# Editing a minibinder against an Acetobacteraceae integrase

The target is a tyrosine-type recombinase/integrase from Acetobacteraceae, or possibly one domain of it. Enzymes of this family cut and rejoin DNA.

Target sequence: MAQSLPKGITYRGPLQYQWRVRARGVYANGVKDTLEEAVAARQDARQRINAGTWDDGQRLRSFTLARGLDYYEEHVLPHKEGGDKERSRLKTWREWHGGAKGREGDWLQYPMSSIMPDQIQAFIDERQRAGSGASTIRNCVAVLSAAFRNCRSRLHLDIPNPCLLVSLPPPPPPPPPPPPRHVTLPASDAVALLAACREGPDYLIHCVLIAIETAMRAGEIRRIQRSHVHKTHVHLPKTKNPRGGVVRARDVPLTEEAEGVISDAMKVISHRPDDWLFGDPGKRGEDGGFTESMLSNAFAAAVKRARGAGLTKSVRFHDLRHIAITELAKDHAGAMELAKLTGHKTLRVLTETYYNPTPLDQAAELRRRRAERKAREKAV

The site is helical. It includes a largely nonpolar patch formed by Ala187, Ala190, Val191, Leu194, Ala195, Leu209 and Ile212, along with the charged residues Arg198, Glu213, Glu257, Glu327, Lys330 and Asp331.

The starting binder had 67 residues and met this site mainly through its first two helices.

Starting design: MDDAVVRFAARFFRRLLRRGNLEGATQILEYLASRGVDDRTERMFRRILEASGNPEIARIFDELFRR

In silico complex, binder last:
Amino acid sequence: MAQSLPKGITYRGPLQYQWRVRARGVYANGVKDTLEEAVAARQDARQRINAGTWDDGQRLRSFTLARGLDYYEEHVLPHKEGGDKERSRLKTWREWHGGAKGREGDWLQYPMSSIMPDQIQAFIDERQRAGSGASTIRNCVAVLSAAFRNCRSRLHLDIPNPCLLVSLPPPPPPPPPPPPRHVTLPASDAVALLAACREGPDYLIHCVLIAIETAMRAGEIRRIQRSHVHKTHVHLPKTKNPRGGVVRARDVPLTEEAEGVISDAMKVISHRPDDWLFGDPGKRGEDGGFTESMLSNAFAAAVKRARGAGLTKSVRFHDLRHIAITELAKDHAGAMELAKLTGHKTLRVLTETYYNPTPLDQAAELRRRRAERKAREKAV
Amino acid sequence: MDDAVVRFAARFFRRLLRRGNLEGATQILEYLASRGVDDRTERMFRRILEASGNPEIARIFDELFRR
């Protein structure tokens, strides 16, 4: 205190520079280790008060964990895919006793800002002792962390996130690759399966036919837009992946058969308010399209109906892509062409799984192509 | 039988014949015969078969759809 200090700063001892500010009827203060930090903190507080974003300590102390979880469930979860699973995990937290300290006073009624990392760590340790898997524990903590993050950002509450300082069990090692799934579908079973698909939702048979003829993924079929269907290809624009990535744009080349099945779907499926062939993939209910879970479930039901009529194989919708790629590989000379057609980023999966010609096969194909070229040259 | 299913079966049948997969082609015919198909569908598959030139499958077709 011997020297003149900047406005609103008081030296209270080593590493104790108190800052204070009054603006727009709000009084704020704090303590920092250095003069520079205290000056910066005061300036930041003044800017936030003037912008109306400063967090009153009374608001912070009155904002309970219960209110934070309720806010997240009401205002954030309805806009997220997988919200039902997150609701279940929030219920887990609402039912948890809060550790030793939480048992004493109903931890849901404590200020959200008072929840400490050691309470969250106690939950983790209890669940590990009870035999819960690492993924289950990590997912529960992730939901709580998201609640803290969203309350802070959306409500402008200066609430530290206690979930950032816990020790989580490591994610399980990736499972060993399953044995290659060898799924063959006899021709009669394919026809019978399509007949069974007709008894399901109107979109199902069309999704199955498109998958068989194009090898498109379920997520790609969901995103077909009428205005992006062309005679020789379907354009799939870039989109955001709800899981935190970007689905890159690509063009799906169409055989005559693929063009036909997409054209038929466009004629049969009712017009929607937007350009989506199967409804808006970002919406639910009457205005939206099917989800990937709905498609998988509808397909599984059709397989079950077909099994009652003699179909013996267990087939998933995703298996249709593998079956389709296998068929396309028979028609194409090289893995690079096939990678382009199917949207694979690398050649490894294709060369190891679908395209593995012998030298004899390669020689036969070269001779066939040369003969065809010579025949075309003569016919002109 | 539904028109979309018939069109798929016909395309698949053509593809199997072109590739020489006679077992698969026979399976489609056996399925169609077991379910019963109208005269139009039967004629469609007969034309596909005649265009392919597969006498063994033609014999099987005649046996399955004999009146």
């Amino acid at each position: 205190m011997a020297q003149s200090l900047p406005k609103g700063i008081t030296y209270r001892g080593p590493l104790q520079y108190q800052w204070r500010v009054r603006a727009r009827g709000v009084y704020a203060n704090g303590v920092k280790d250095t003069l520079e930090e205290a000056v910066a903190a005061r300036q930041d507080a003044r800017q936030r008060i003037n912008a109306g974003t400063w967090d009153d300590g009374q608001r912070l102390r009155s904002f309970t964990l219960a209110r934070g979880l309720d806010y997240y469930e009401e205002h954030v979860l309805p806009h997220k895919e997988g919200g039902d699973k997150e609701r279940s995990r929030l219920k887990t937290w609402r039912e948890w006793h809060g550790g030793a300290k939480g048992r004493e006073g109903d931890w849901l009624q404590y200020p959200m800002s008072s929840i400490m990392p050691d309470q969250i760590q106690a939950f983790i340790d209890e669940r590990q002792r009870a035999g819960s898997g690492a993924s289950t524990i990590r997912n529960c903590v992730a939901v709580l962390s998201a609640a803290f993050r969203n309350c802070r950002s959306r409500l402008h509450l200066d609430i530290p996130n206690p979930c950032l300082l816990v020790s989580l069990p490591p994610p399980p090692p990736p499972p060993p690759p399953p044995p290659p799934r060898h799924v063959t579908l006899p021709a009669s079973d394919a026809v019978a399966l399509l007949a069974a698909c007709r008894e399901g939702p109107d979109y199902l048979i069309h999704c199955v036919l498109i998958a068989i003829e194009t090898a498109m993924r379920a997520g790609e079929i969901r995103r077909i837009q009428r205005s992006h269907v062309h005679k020789t290809h379907v354009h799939l624009p870039k989109t955001k992946n709800p899981r935190g990535g970007v689905v890159r744009a690509r063009d799906v080349p169409l055989t005559e058969e693929a063009e036909g099945v997409i054209s038929d779907a466009m004629k049969v499926i009712s017009h929607r308010p937007d350009d989506w062939l199967f409804g808006d993939p970002g919406k639910r209910g009457e205005d939206g399209g099917f989800t990937e879970s709905m498609l998988s479930n509808a397909f599984a039901a059709a397989v079950k109906r077909a099994r009652g009529a003699g179909l013996t194989k267990s087939v998933r919708f995703h298996d249709l892509r593998h079956i389709a790629i296998t068929e396309l590989a028979k028609d194409h000379a090289g893995a690079m062409e096939l990678a382009k057609l199917t949207g694979h980023k690398t050649l490894r999966v294709l060369t190891e799984t679908y395209y593995n010609p012998t030298p004899l096969d390669q020689a036969a194909e070269l001779r066939r192509r040369r003969a065809e070229r010579k025949a075309r040259e003569k016919a002109v | 039988m539904d028109d979309a299913v018939v069109r798929f079966a016909a395309r698949f049948f053509r593809r199997l014949l072109r590739r020489g997969n006679l077992e698969g082609a026979t399976q489609i015919l056996e399925y169609l015969a077991s379910r019963g198909v109208d005269d139009r569908t039967e004629r469609m598959f007969r034309r596909i078969l005649e265009a392919s030139g597969n006498p063994e499958i033609a014999r099987i077709f005649d046996e399955l759809f004999r009146r």

A script chose the edits, and each variant was built from, and compared with, the best design so far. All structures and binding changes here were computed, and none was measured.

## p.Phe8Tyr/p.Leu16Ile/p.Ile28Lys

In the binder's first helix, Phe8 lay against the target's Ala190, Val191, Leu194 and Leu209, while Leu16 grazed Ala187. Ile28, in the second helix, rested on that same alanine.

Together, these edits were predicted to weaken binding greatly, and they were dropped. The variant had no reliable pose. Bringing a hydroxyl and a charge to a nonpolar surface may have been costly, but no single edit can be blamed.

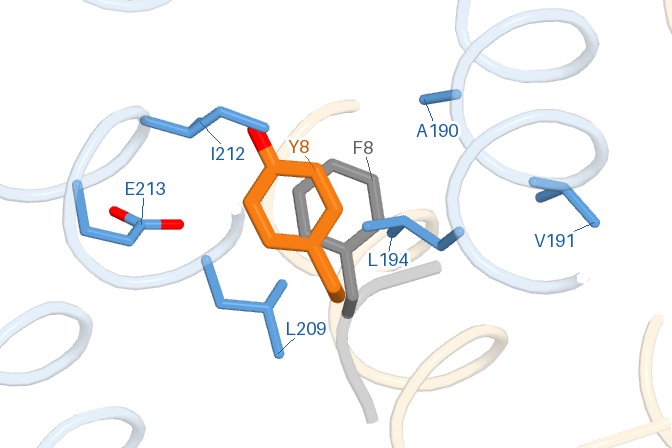
The p.Phe8Tyr edit near target Ala190, Val191, Leu194, Leu209, Ile212 and Glu213, with the old side chain in gray, the new one in orange and the target's residues in blue. Here and below, any dashes link polar atoms that lie close in one sampled model; a bond that most other predictions lack is treated as absent in the text.

## p.Arg19Lys

Binder Arg19, in the first helix, formed salt bridges with the target's Glu327 and Asp331, close to the positive Lys330.

Predicted binding was reduced, so arginine stayed. With lysine, the binder could not be placed with confidence. The charge was the same, which suggests that arginine's reach and broad guanidinium group matter for spanning the acids.

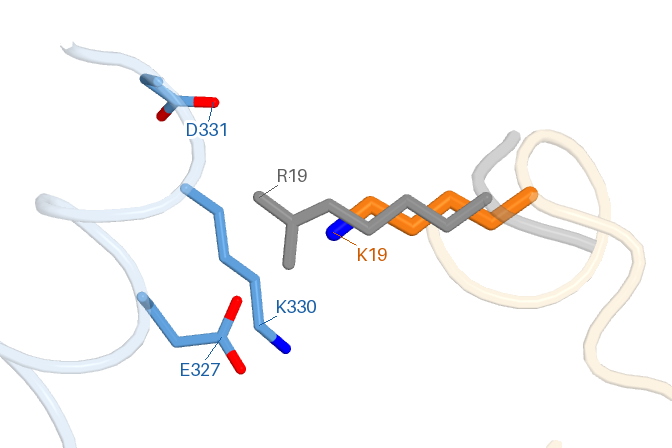
The p.Arg19Lys edit beside target Glu327, Lys330 and Asp331.

## p.Asn21Asp

Asn21 sat in the loop between the binder's first two helices and had no lasting contact with the target.

This edit was predicted to strengthen binding greatly, and the variant became the best design so far. Asp21 also stayed clear of the target, so contacts do not explain the gain. One possibility is that aspartate steadied the start of the second helix, where a negative charge is often favorable.

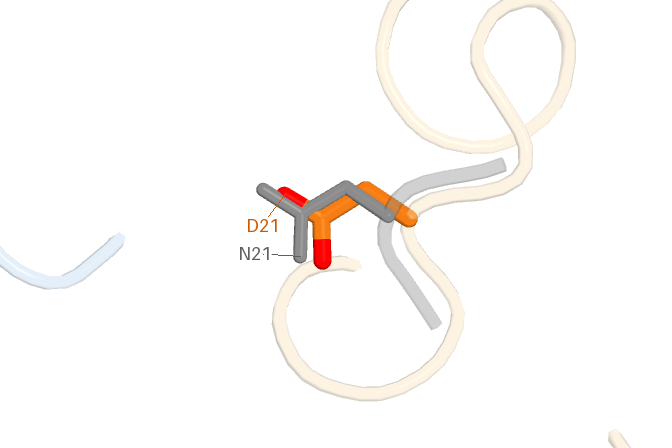
The p.Asn21Asp edit, with no target residue near enough to be drawn.

## p.Asp2Ser/p.Arg7Glu/p.Ile28Val

Near the binder's N-terminus, Asp2 touched the target's Arg198 and formed a salt bridge with it. Arg7, in the first helix, paired with target Asp264, and Ile28 leaned on Ala187.

The combination was predicted to be harmful and was set aside. Ser2 still touched Arg198 but lacked the salt bridge, Glu7 put a negative charge near Asp264, and Val28 kept the contact with Ala187. Repulsion from Asp264 is a plausible contributor, though it was not tested alone.

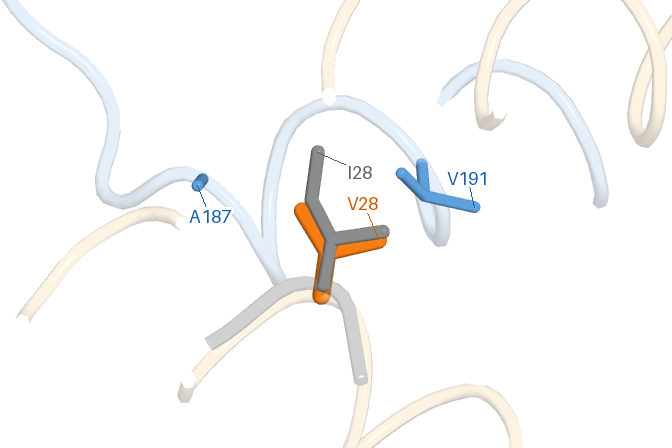
The p.Ile28Val edit beside target Ala187 and Val191.

## p.Asp2Ile/p.Ala9Leu/p.Arg19Trp

Binder Asp2 paired with the target's Arg198, and Ala9, in the first helix, sat against Val191. Arg19 bridged Glu327 and Asp331, hydrogen-bonded to the backbone of Glu327 and lay along Lys330.

Predicted binding was sharply reduced, and the edits were discarded. No dependable pose emerged. Tryptophan cannot form arginine's salt bridges, and leucine may have been too bulky against Val191, but their effects cannot be separated from that of Ile2.

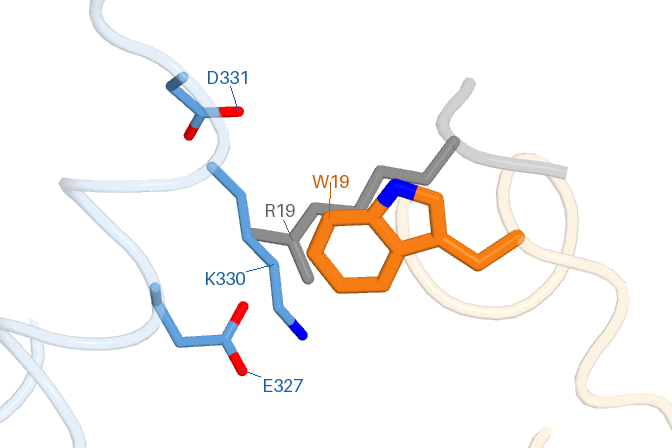
The p.Arg19Trp edit beside target Glu327, Lys330 and Asp331.

## p.Leu16Asn

Leu16, in the binder's first helix, only brushed the target's Ala187.

Asparagine here was predicted to be very harmful, leaving the best design so far as it was. The pose became uncertain, and losing so light a contact hardly explains that. Leucine may help hold the binder's helices together, a job poorly suited to a polar residue with low helix propensity.

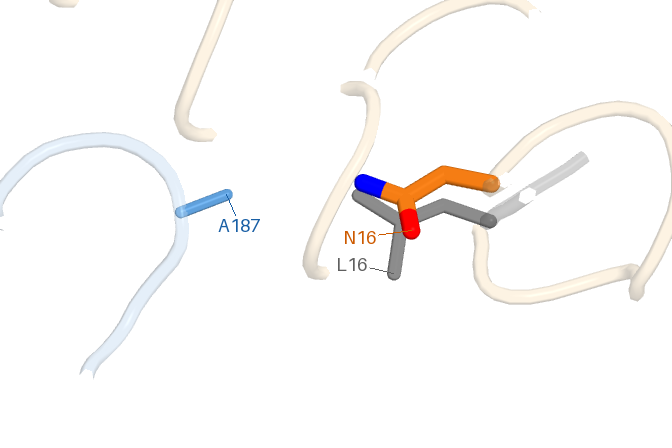
The p.Leu16Asn edit near target Ala187.

## p.Asp3Pro/p.Arg7Gly/p.Glu30Arg

Neither Asp3, at the start of the binder's first helix, nor Glu30, in the second, touched the target consistently. Arg7 held its salt bridge to target Asp264.

These edits were predicted to be helpful, and all three were carried forward. None of the new residues made a steady target contact, so the gain has no direct explanation at the interface. Proline can suit the start of a helix, and the binder's more positive overall charge may have suited the site's acids. The Asp264 salt bridge appeared dispensable, at least in this combination.

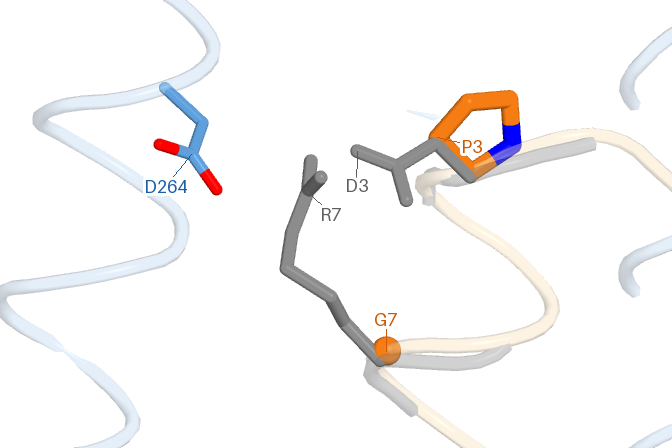
The p.Arg7Gly and p.Asp3Pro edits, shown with target Asp264.

## p.Asp2Ala

In the best design so far, binder Asp2 touched the target's Arg198 without a steady salt bridge.

Predicted binding was essentially unchanged, and the edit was not adopted. Ala2 kept the contact with Arg198, suggesting that a negative charge here contributed little in this design.

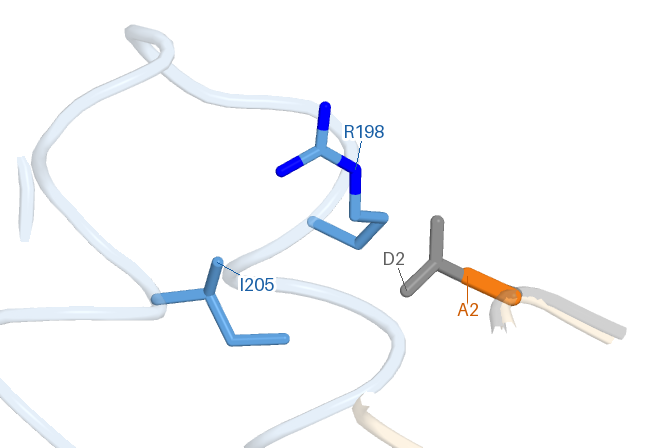
The p.Asp2Ala edit near target Arg198 and Ile205.

## p.Phe8Trp/p.Arg11Tyr/p.Tyr31Phe

Binder Phe8 nestled among the target's Ala190, Val191, Leu194, Leu209 and Ile212. A turn along the helix, Arg11 formed a salt bridge with Glu213 and lay against Glu257. In the second helix, Tyr31 covered Ser188, Val191 and Ala192.

This set was predicted to weaken binding severely and was not kept. Trp8 reached only Leu194 and Leu209, Tyr11 offered Glu213 a hydrogen bond in place of the salt bridge, and Phe31 lost Ala192.

Other contacts moved too: binder Phe12 went from Ala187 to Leu194, Val5 left Leu194, and Arg18 paired with Glu257. The larger tryptophan may have pushed the helix out of position, although the other edits could share responsibility.

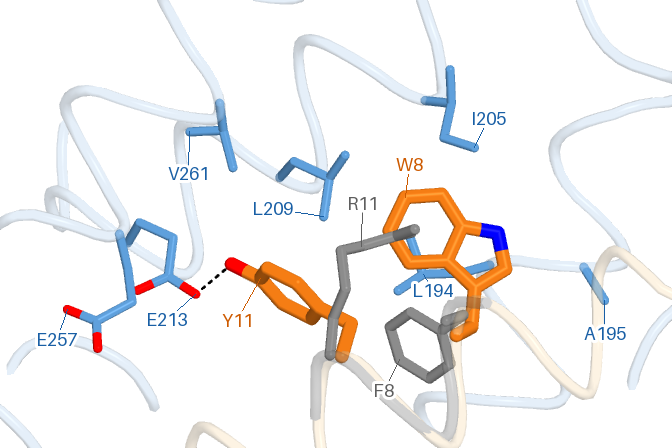
The p.Phe8Trp and p.Arg11Tyr edits, with the old binder overlaid on the new pose, near target Leu194, Ala195, Ile205, Leu209, Glu213, Glu257 and Val261.

## p.Asp2Ser/p.Glu23Asp/p.Ile28Val

Binder Asp2 rested against the target's Arg198 and Ile28 against Ala187. Glu23, in the second helix, had no regular partner on the target.

A large reduction in binding was predicted, and the edits went no further. Ser2 still met Arg198, Asp23 stayed off the target, and Val28 touched Val191 as well as Ala187. These contacts do not account for the loss. Aspartate and valine favor helices less than the residues they replaced, so the second helix may have suffered.

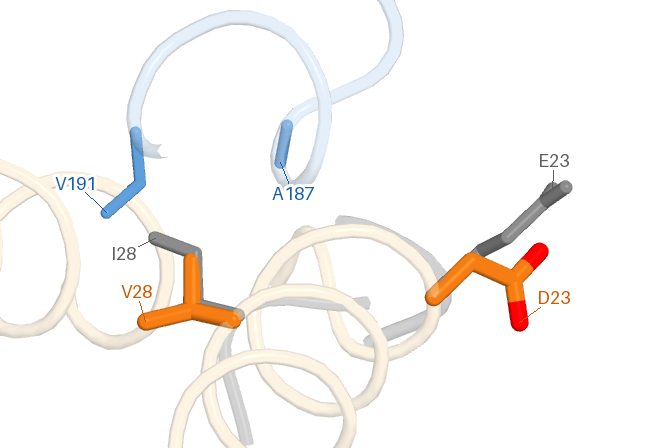
The p.Ile28Val and p.Glu23Asp edits, shown with target Ala187 and Val191.

## p.Arg15Asn

From the binder's first helix, Arg15 formed a salt bridge with the target's Glu213.

The swap was predicted to be strongly harmful, so Arg15 remained. Asn15 made no stable target contact, and binder Arg19 also lost its salt bridge to Asp331. A short, neutral side chain probably could neither reach this acidic region nor offset its charge.

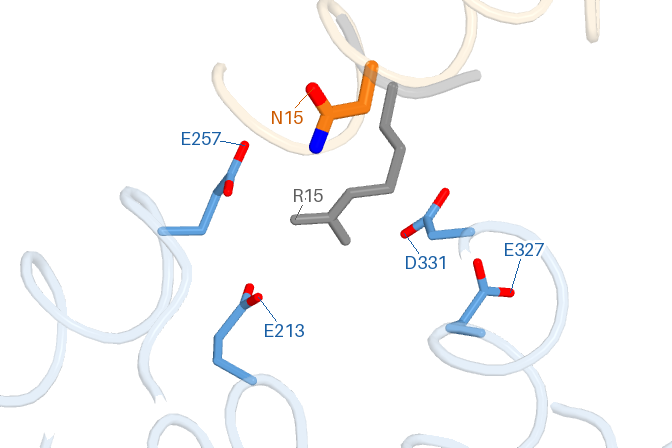
The p.Arg15Asn edit near target Glu213, Glu257, Glu327 and Asp331.

## p.Phe12Arg

Phe12, also in the binder's first helix, lay against the target's Ala187.

Predicted binding was improved, making this the new best design so far. Arg12 kept the Ala187 contact and added a salt bridge to Glu213, while binder Arg15 gained salt bridges to Glu257 and Glu327. In the second helix, Ile28 picked up Ser188 as Tyr31 left it, and Gln27 lost its hydrogen bond to the backbone of Ala187.

Arginine likely suited this border between nonpolar and acidic surfaces because its carbon chain could cover the alanine while its charged tip reached the glutamate.

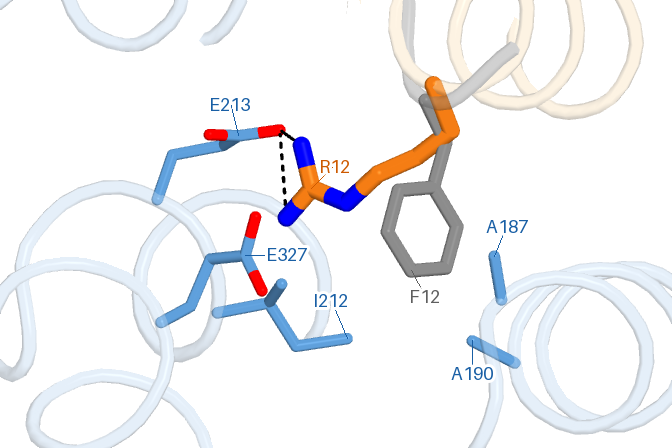
The p.Phe12Arg edit near target Ala187, Ala190, Ile212, Glu213 and Glu327.

## p.Ala4Ile

Ala4, early in the binder's first helix, made only glancing contact with the target's Ile205 and Leu209.

Isoleucine was predicted to be harmless but offered no clear gain, and it was not carried forward. Ile4 settled against Ile205, while binder Phe8 lost touch with Ile212. The new contact and the lost one may have canceled out.

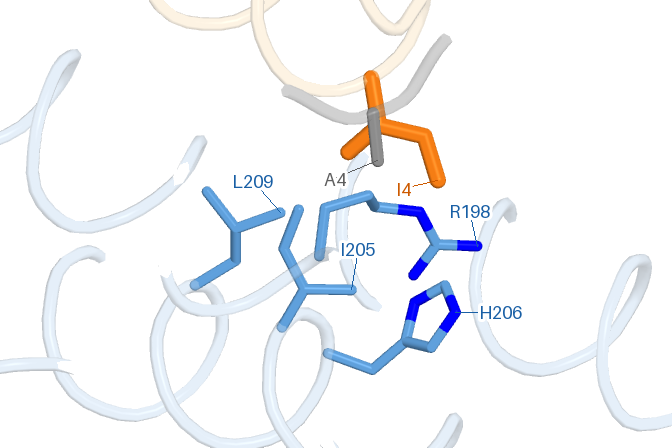
The p.Ala4Ile edit near target Arg198, Ile205, His206 and Leu209.

## p.Gln27His

In the binder's second helix, Gln27 now only skimmed the target's Ser188.

With histidine, predicted binding stayed about the same, and glutamine was retained. His27 touched Ser188 just as lightly, so this position probably contributed little with either side chain.

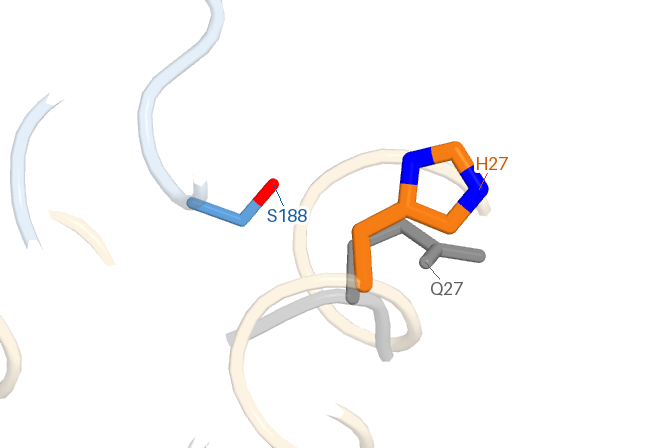
The p.Gln27His edit beside target Ser188.

## The final design

The best design overall carried p.Asp3Pro/p.Arg7Gly/p.Phe12Arg/p.Asn21Asp/p.Glu30Arg. It was predicted to bind far more strongly than the starting design, with a confidently modelled interface.

Final design: MDPAVVGFAARRFRRLLRRGDLEGATQILRYLASRGVDDRTERMFRRILEASGNPEIARIFDELFRR

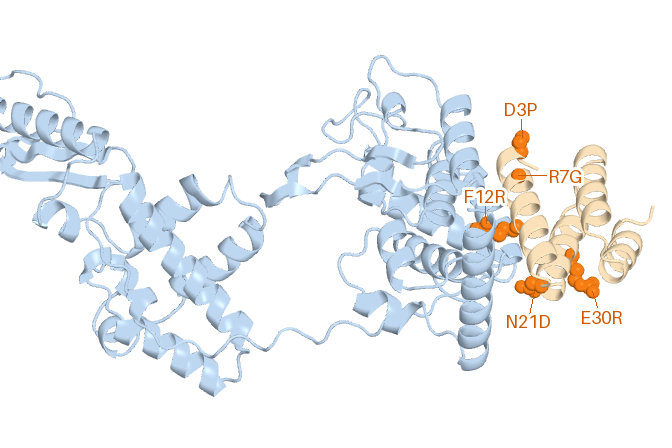
The whole final complex, with the target in pale blue, the binder in pale orange and the side chains that differ from the start as orange spheres.

## What this target wants from a binder

The predictions favor a closely fitted nonpolar contact with arginines beside it. Binder Phe8 fills the patch formed by target Ala190, Val191, Leu194, Leu209 and Ile212. Around it, Val5 meets Leu194 and Ala195, Ala9 meets Val191, Ile28 covers Ala187 and Ser188, and Tyr31 covers Val191 and Ala192. Variants with larger side chains at positions 8 or 9, or with lysine or valine at 28, fared worse, though all carried other edits too.

On the acidic side, the predictions favor long, positive side chains. Binder Arg11 and Arg12 pair with target Glu213, Arg15 with Glu213, Glu257 and Glu327, and Arg19 with Glu327 and Asp331. Single edits support arginine at positions 12, 15 and 19, and at 19 even lysine fell short.

Positions 2, 4 and 27 tolerated the single edits tried there, but little contact with the target did not make a position free to change. The predictions favor aspartate at 21 and leucine at 16, and they argue against asparagine at 16 or giving up the arginines that face the target's acidic cluster.